The target is the sulfur carrier subunit of bacterial molybdopterin synthase: MDKTVHLQYFAILREQRGADRETLTTQAATLRDLYDALAREHGFTLTAAQVRPAVNEAVADWDRAIEDGDRIVFLPPVAGG

The starting binder is a 125-residue nanobody: QVQLQESGGGLVQAGGSLRLSCAASGRTLSTFNVGWFRQAPGKEREFVATIRAEEGSKYYTDSVKGRFTISRDNAKNTVYLQMNSLKPDDTAVYYCAAVEPEGGYGVGPEDFDYWGQGTQVTVSS

Modelled complex:
Amino acid sequence: MDKTVHLQYFAILREQRGADRETLTTQAATLRDLYDALAREHGFTLTAAQVRPAVNEAVADWDRAIEDGDRIVFLPPVAGG
Amino acid sequence: QVQLQESGGGLVQAGGSLRLSCAASGRTLSTFNVGWFRQAPGKEREFVATIRAEEGSKYYTDSVKGRFTISRDNAKNTVYLQMNSLKPDDTAVYYCAAVEPEGGYGVGPEDFDYWGQGTQVTVSS
């Protein structure tokens, strides 16, 4: 089922996406599926293993199901240099 | 360098509230990402909450969302953790941690450079 989600991007993810926020419709089942699709589409260089997802201000597991209206962020690590 | 000192721990009944303080010396905390971690006996140190320096964004572990609130008082160079509706499972040593915000949003212990010595919180039933 299509779900509308609200994304915010930080740091290198914001740069690679070319926007700091977006609302999109997705059929992705989990946070991991959504991240992988976005990474493929926008060329994100950080893997899911390097990033911590959060939904509605709570840190979440990558296997969390996406729900309509979710506010999703992907928290990149501290930059190495 | 920055030195961190936690305070405000203690014994409290389930359902009660405590406010932890993390006071900094040496440098201003307003330019750091600050987090709270906790460690129960026999468990690894786990993330509780963080507040970012720049935009003030806050993130919580799921089990405390809605019960705990992190906040910052720049005039006192102090970060707080307000803990409401406490449960016995919240019993732990609570640690304050800080890191300079060089583009990172990490919430693991490995993402923070400076640590306090901890304050004990014990929640009795």

The site spans a largely nonpolar patch on the target (F10, A54, V73, L75), the loop around E57 and V59, and the tail from P76 to G80. The binder's CDR2 and nearby framework cover the patch and loop, while CDR3 follows the tail. Numbering is sequential along each chain, rather than by an antibody scheme. Nothing here was made or assayed, so every structure and outcome is a prediction.

The first design combines S57K in CDR2 with E102K in CDR3. Binder S57 has no steady contact, while E102 forms a backbone hydrogen bond with target A79. The pair ranks far lower, and no reliable pose emerges. The added positive charge may be unwelcome, but the two effects cannot be separated.

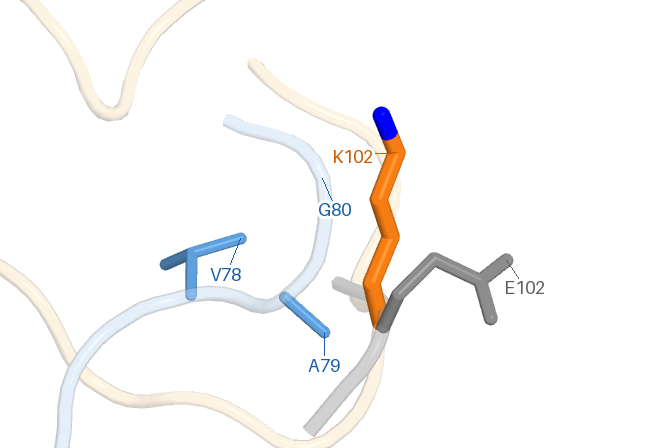
E102K beside target V78, A79 and G80, with the old side chain in gray, the new in orange and target residues in blue. Here and below, any dashes link polar atoms that lie close in one sampled model; some don't hold up in repeat predictions, and the text doesn't count them.

Next, V107P replaces a CDR3 valine that rests against target R52. It underperforms badly in silico, leaving the binding mode uncertain. Proline restricts the backbone and removes an amide hydrogen, which could distort the loop.

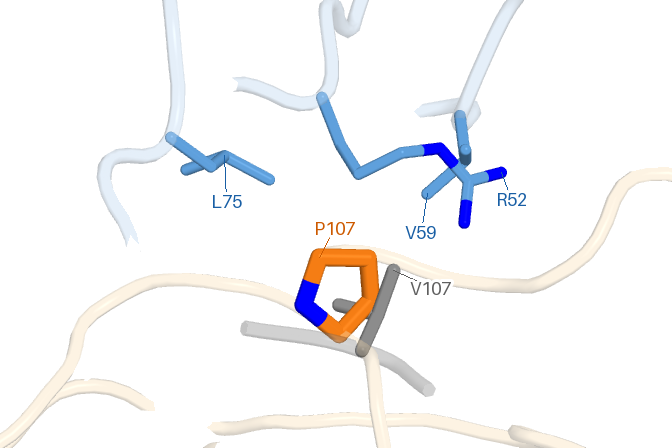
V107P with target R52, V59 and L75.

G106K alters the neighboring glycine, whose backbone hydrogen-bonds to target P76. This design is far inferior by the score and cannot be placed with confidence. A long side chain may not fit where the two backbones meet.

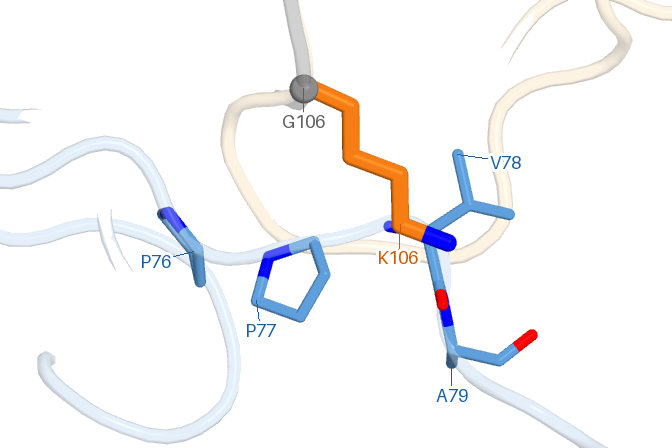
G106K, overlaid on the earlier design's pose, with target P76 through A79.

In CDR2, Y59I replaces a tyrosine lying against target A54, E57, V73 and L75. The mutation is predicted to strengthen binding and enters the working design. Isoleucine keeps all those partners but V73. Binder R52 now meets target F10 and binder Y60 packs against target E57, although the bond from G106 to target P76 disappears. The smaller nonpolar side chain may let its neighbors settle closer.

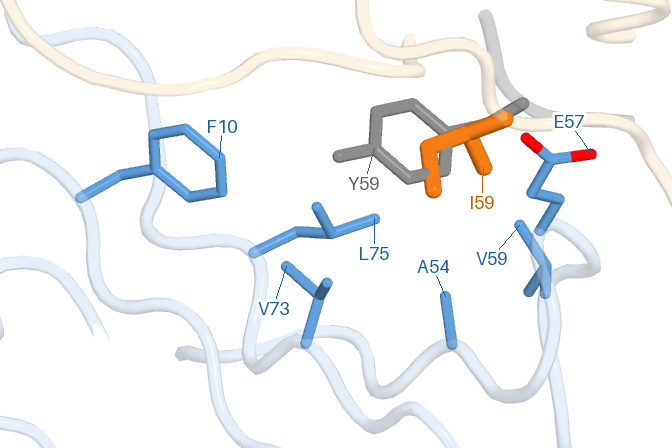
Y59I among target F10, A54, E57, V59, V73 and L75.

G104M and G106A together replace two CDR3 glycines. Both graze target P76 and V78, and G104 also brushes A11 and P77. The design ranks much lower, with no dependable pose. The loop may need glycine's backbone freedom at one or both positions.

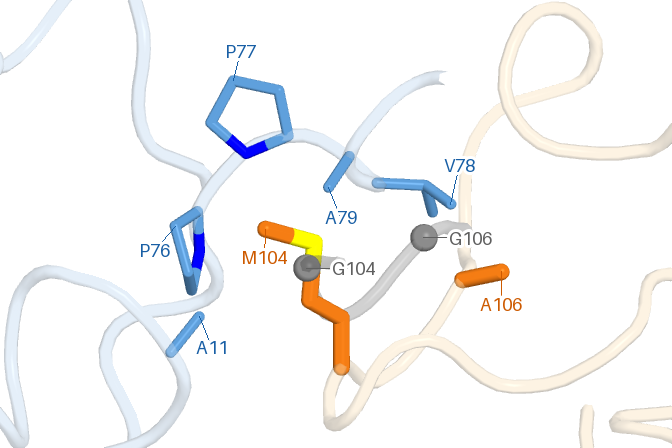
G104M and G106A near target A11 and P76 through A79.

Y105D changes a tyrosine that packs against target F10, L75 and P76 and shares a backbone hydrogen bond with P76. Predicted binding weakens. Aspartate retains that bond and the F10 contact but loses the other packing. New bonds from binder G106 and D111 to the target's tail do not compensate, probably because a charged group suits this nonpolar surface poorly.

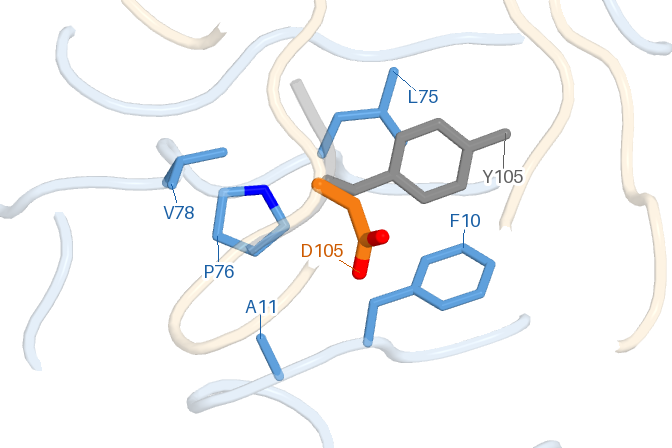
Y105D with target F10, A11, L75, P76 and V78.

The next design carries E54G, G103Y and G104L. The original contacts are all glancing: binder E54 with target R14, G103 with A11 and A79, and G104 with A11 and the tail. The combination is predicted to diminish binding sharply, and its pose is unresolved. Replacing G104 is again a suspect, though any of the three could contribute.

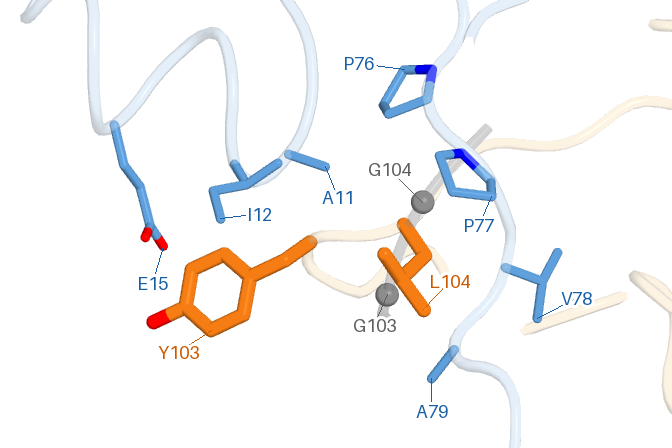
G103Y and G104L near target A11, I12, E15 and P76 through A79.

G104L, Y105L and V107S alter three CDR3 positions at once. G104 skims the target's tail, Y105 covers target F10, L75 and P76, and V107 now only brushes target R52 and L75. This variant also falls far below the working design, without a trustworthy pose. Since G104 changes too, it says little about leucine at 105 or serine at 107.

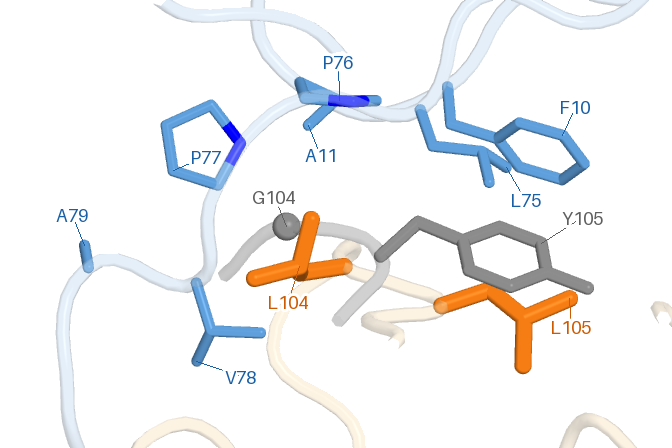
G104L and Y105L, overlaid on the earlier design's pose, with target F10, A11 and L75 through A79.

Y105V on its own revisits the tyrosine over target F10, L75 and P76. The score is essentially unchanged, and tyrosine stays. Valine holds F10 and L75 but loses P76, including the hydrogen bond, while binder D111 gains a bond to the backbone of target V78. Set beside aspartate, this suggests that nonpolar character matters more here than an aromatic ring.

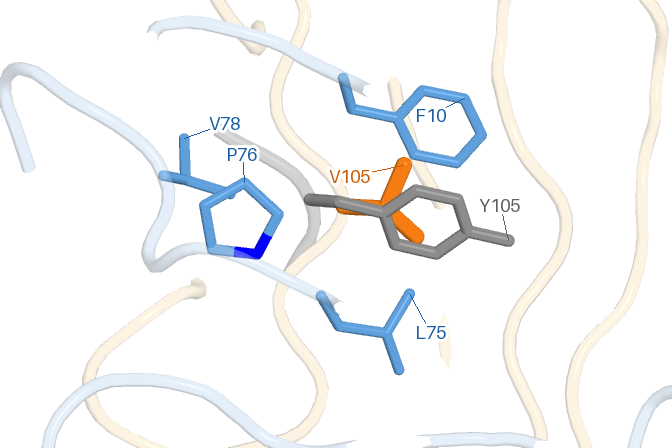
Y105V with target F10, L75, P76 and V78.

G104K is a single mutation of the glycine that skirts target A11 and P76 through V78. It is markedly inferior by the score, and no convincing complex forms in the model. One substitution here is thus enough, perhaps because the loop's shape depends on glycine.

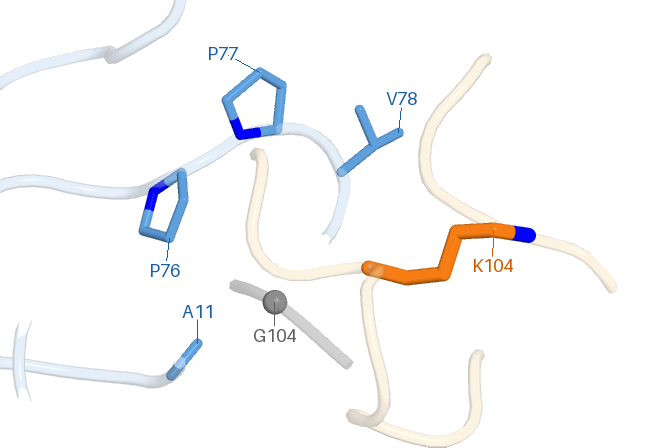
G104K beside target A11, P76, P77 and V78.

G103L and V107I enlarge two lightly engaged residues, the first near target A11 and A79, the second near target R52 and L75. The pair is predicted to boost binding greatly, and both are carried forward. I107 packs against L75, L103 still only grazes the target, and binder E102 gains contact with target V78. Better nonpolar packing by I107 is a plausible reason, but neither mutation is tried alone.

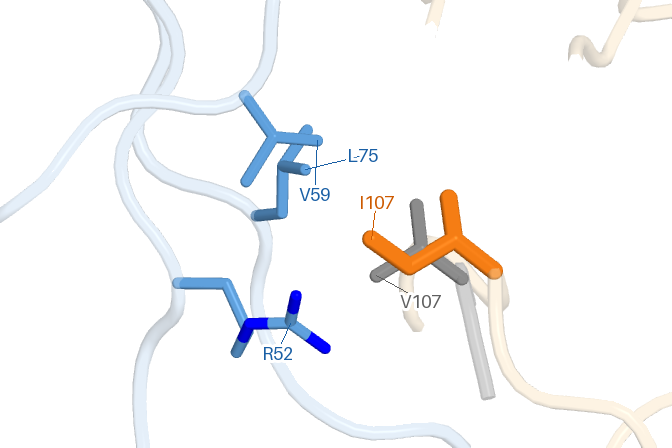
V107I with target R52, V59 and L75.

I59Y restores the original tyrosine in place of an isoleucine now touching target E57 and L75. The design ranks far lower. Tyrosine adds target A54 and V73, yet binder Y60, E102 and Y105 lose packing against target E57, V78 and L75, respectively. The ring seems to make its own contacts at its neighbors' expense.

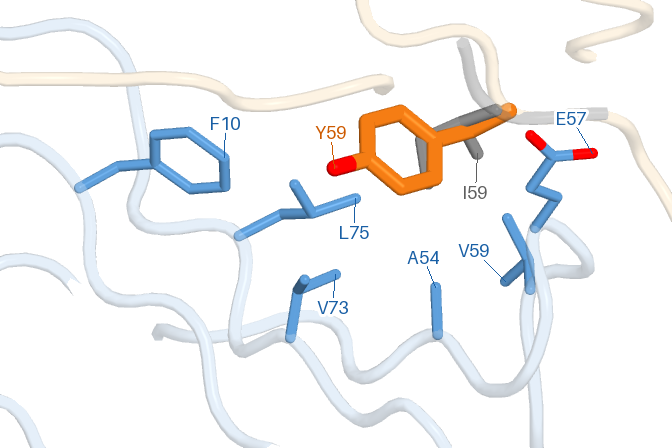
I59Y among target F10, A54, E57, V59, V73 and L75.

S57N, I59Y and L103R follow as a set. Binder S57 brushes target F10, I59 rests on target E57 and L75, and L103 skims A11 and the tail. The set underperforms by a wide margin in silico. N57 hydrogen-bonds to target Q8, and R103 packs against V78 and bonds to the backbone of A79. However, the packing losses seen with I59Y alone recur, pointing to the tyrosine.

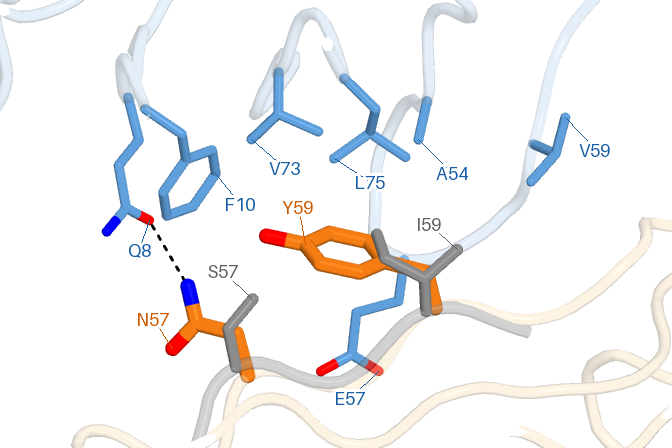
I59Y and S57N with target Q8, F10, A54, E57, V59, V73 and L75.

Another design combines R52L with S57N and L103R, leaving I59 in place. Binder R52 has no steady partner at this stage, and S57 and L103 touch the target only lightly, at F10 and around the tail. This combination outperforms the working design in silico and replaces it. L52 packs against target F10, while N57 and R103 repeat their contacts with Q8, V78 and A79. Arginine suits an exposed tail, offering a long stem for packing and donors for backbone carbonyls. The three mutations share the credit.

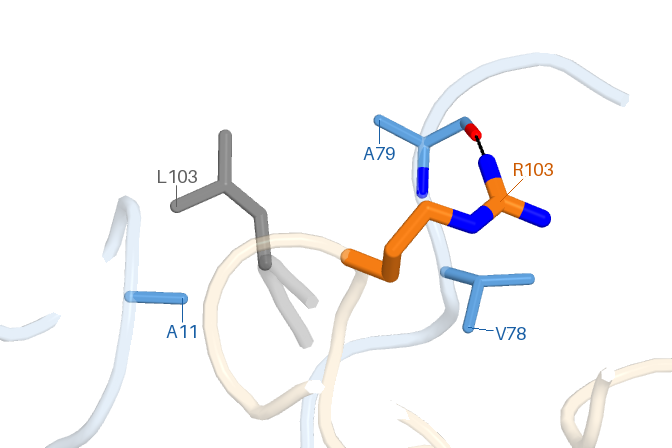
L103R beside target A11, V78 and A79.

L52Y then changes the leucine that contacts target F10. It is superior by the score and is kept. Tyrosine packs against target L75, which binder Y105 releases. Binder E55 moves onto target F10 and exchanges a salt bridge with target R21 for one with R14. The ring may allow CDR2 to cover the nonpolar patch more effectively.

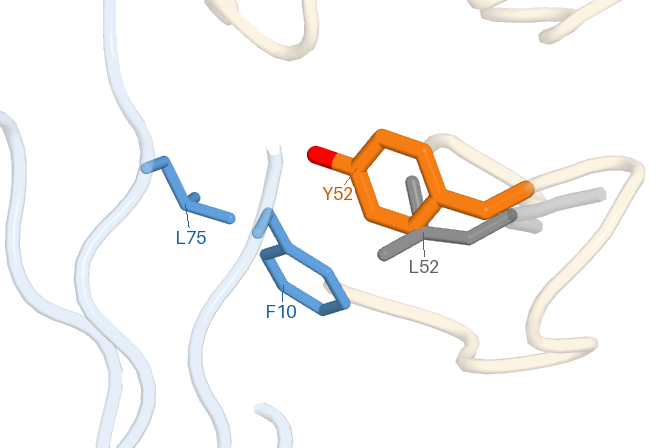
L52Y with target F10 and L75.

G104Y replaces the glycine now just touching target P77 and V78. The mutation is predicted to weaken binding, and glycine stays. Y104 packs against V78, but binder R103 loses its own packing there and one bond to A79, and Y105 loses its backbone bond to P76. A side chain can evidently be accommodated in this background, but seems to pull its neighbors out of register.

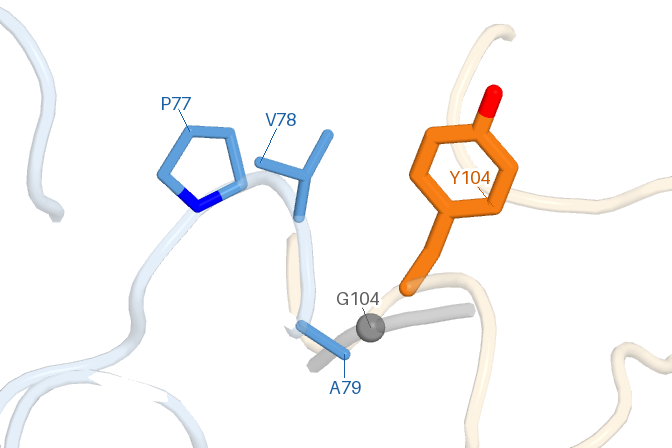
G104Y beside target P77, V78 and A79.

The best design overall carries R52Y, S57N, Y59I, G103R and V107I. It ranks far above the starting nanobody and has a confidently predicted interface: QVQLQESGGGLVQAGGSLRLSCAASGRTLSTFNVGWFRQAPGKEREFVATIYAEEGNKIYTDSVKGRFTISRDNAKNTVYLQMNSLKPDDTAVYYCAAVEPERGYGIGPEDFDYWGQGTQVTVSS

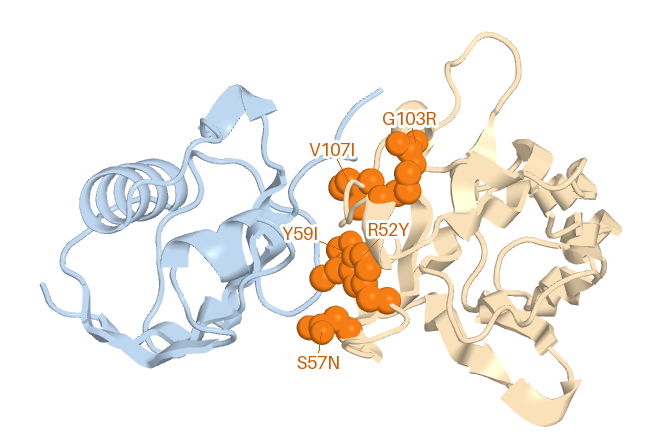
The final complex, with the target in pale blue, the binder in pale orange and side chains that differ from the start as orange spheres.

For this target, the predictions favor nonpolar coverage of the central patch, bordered by hydrogen bonds. Binder position 59 prefers compact isoleucine to tyrosine against target A54 and E57. Position 52 prefers tyrosine, reaching target L75, to leucine. Position 105 accepts tyrosine or valine against target F10. Isoleucine at 107, against target R52 and V59, is also favored, though only as part of a pair.

At the edges, binder N57 bonds to target Q8, E55 pairs with R14, and R103 and D111 hold the tail at V78 and A79. None of these was varied alone. Framework F47, Y60 and K65, never mutated, secure the target's loop from E57 to V59.

The predictions also favor keeping glycine at binder positions 104 and 106, since every design that replaced either ranked lower. They disfavor proline at 107, aspartate at 105 and the lysine pair at 57 and 102. A larger side chain is best judged by the contacts its neighbors keep as well as by those it adds.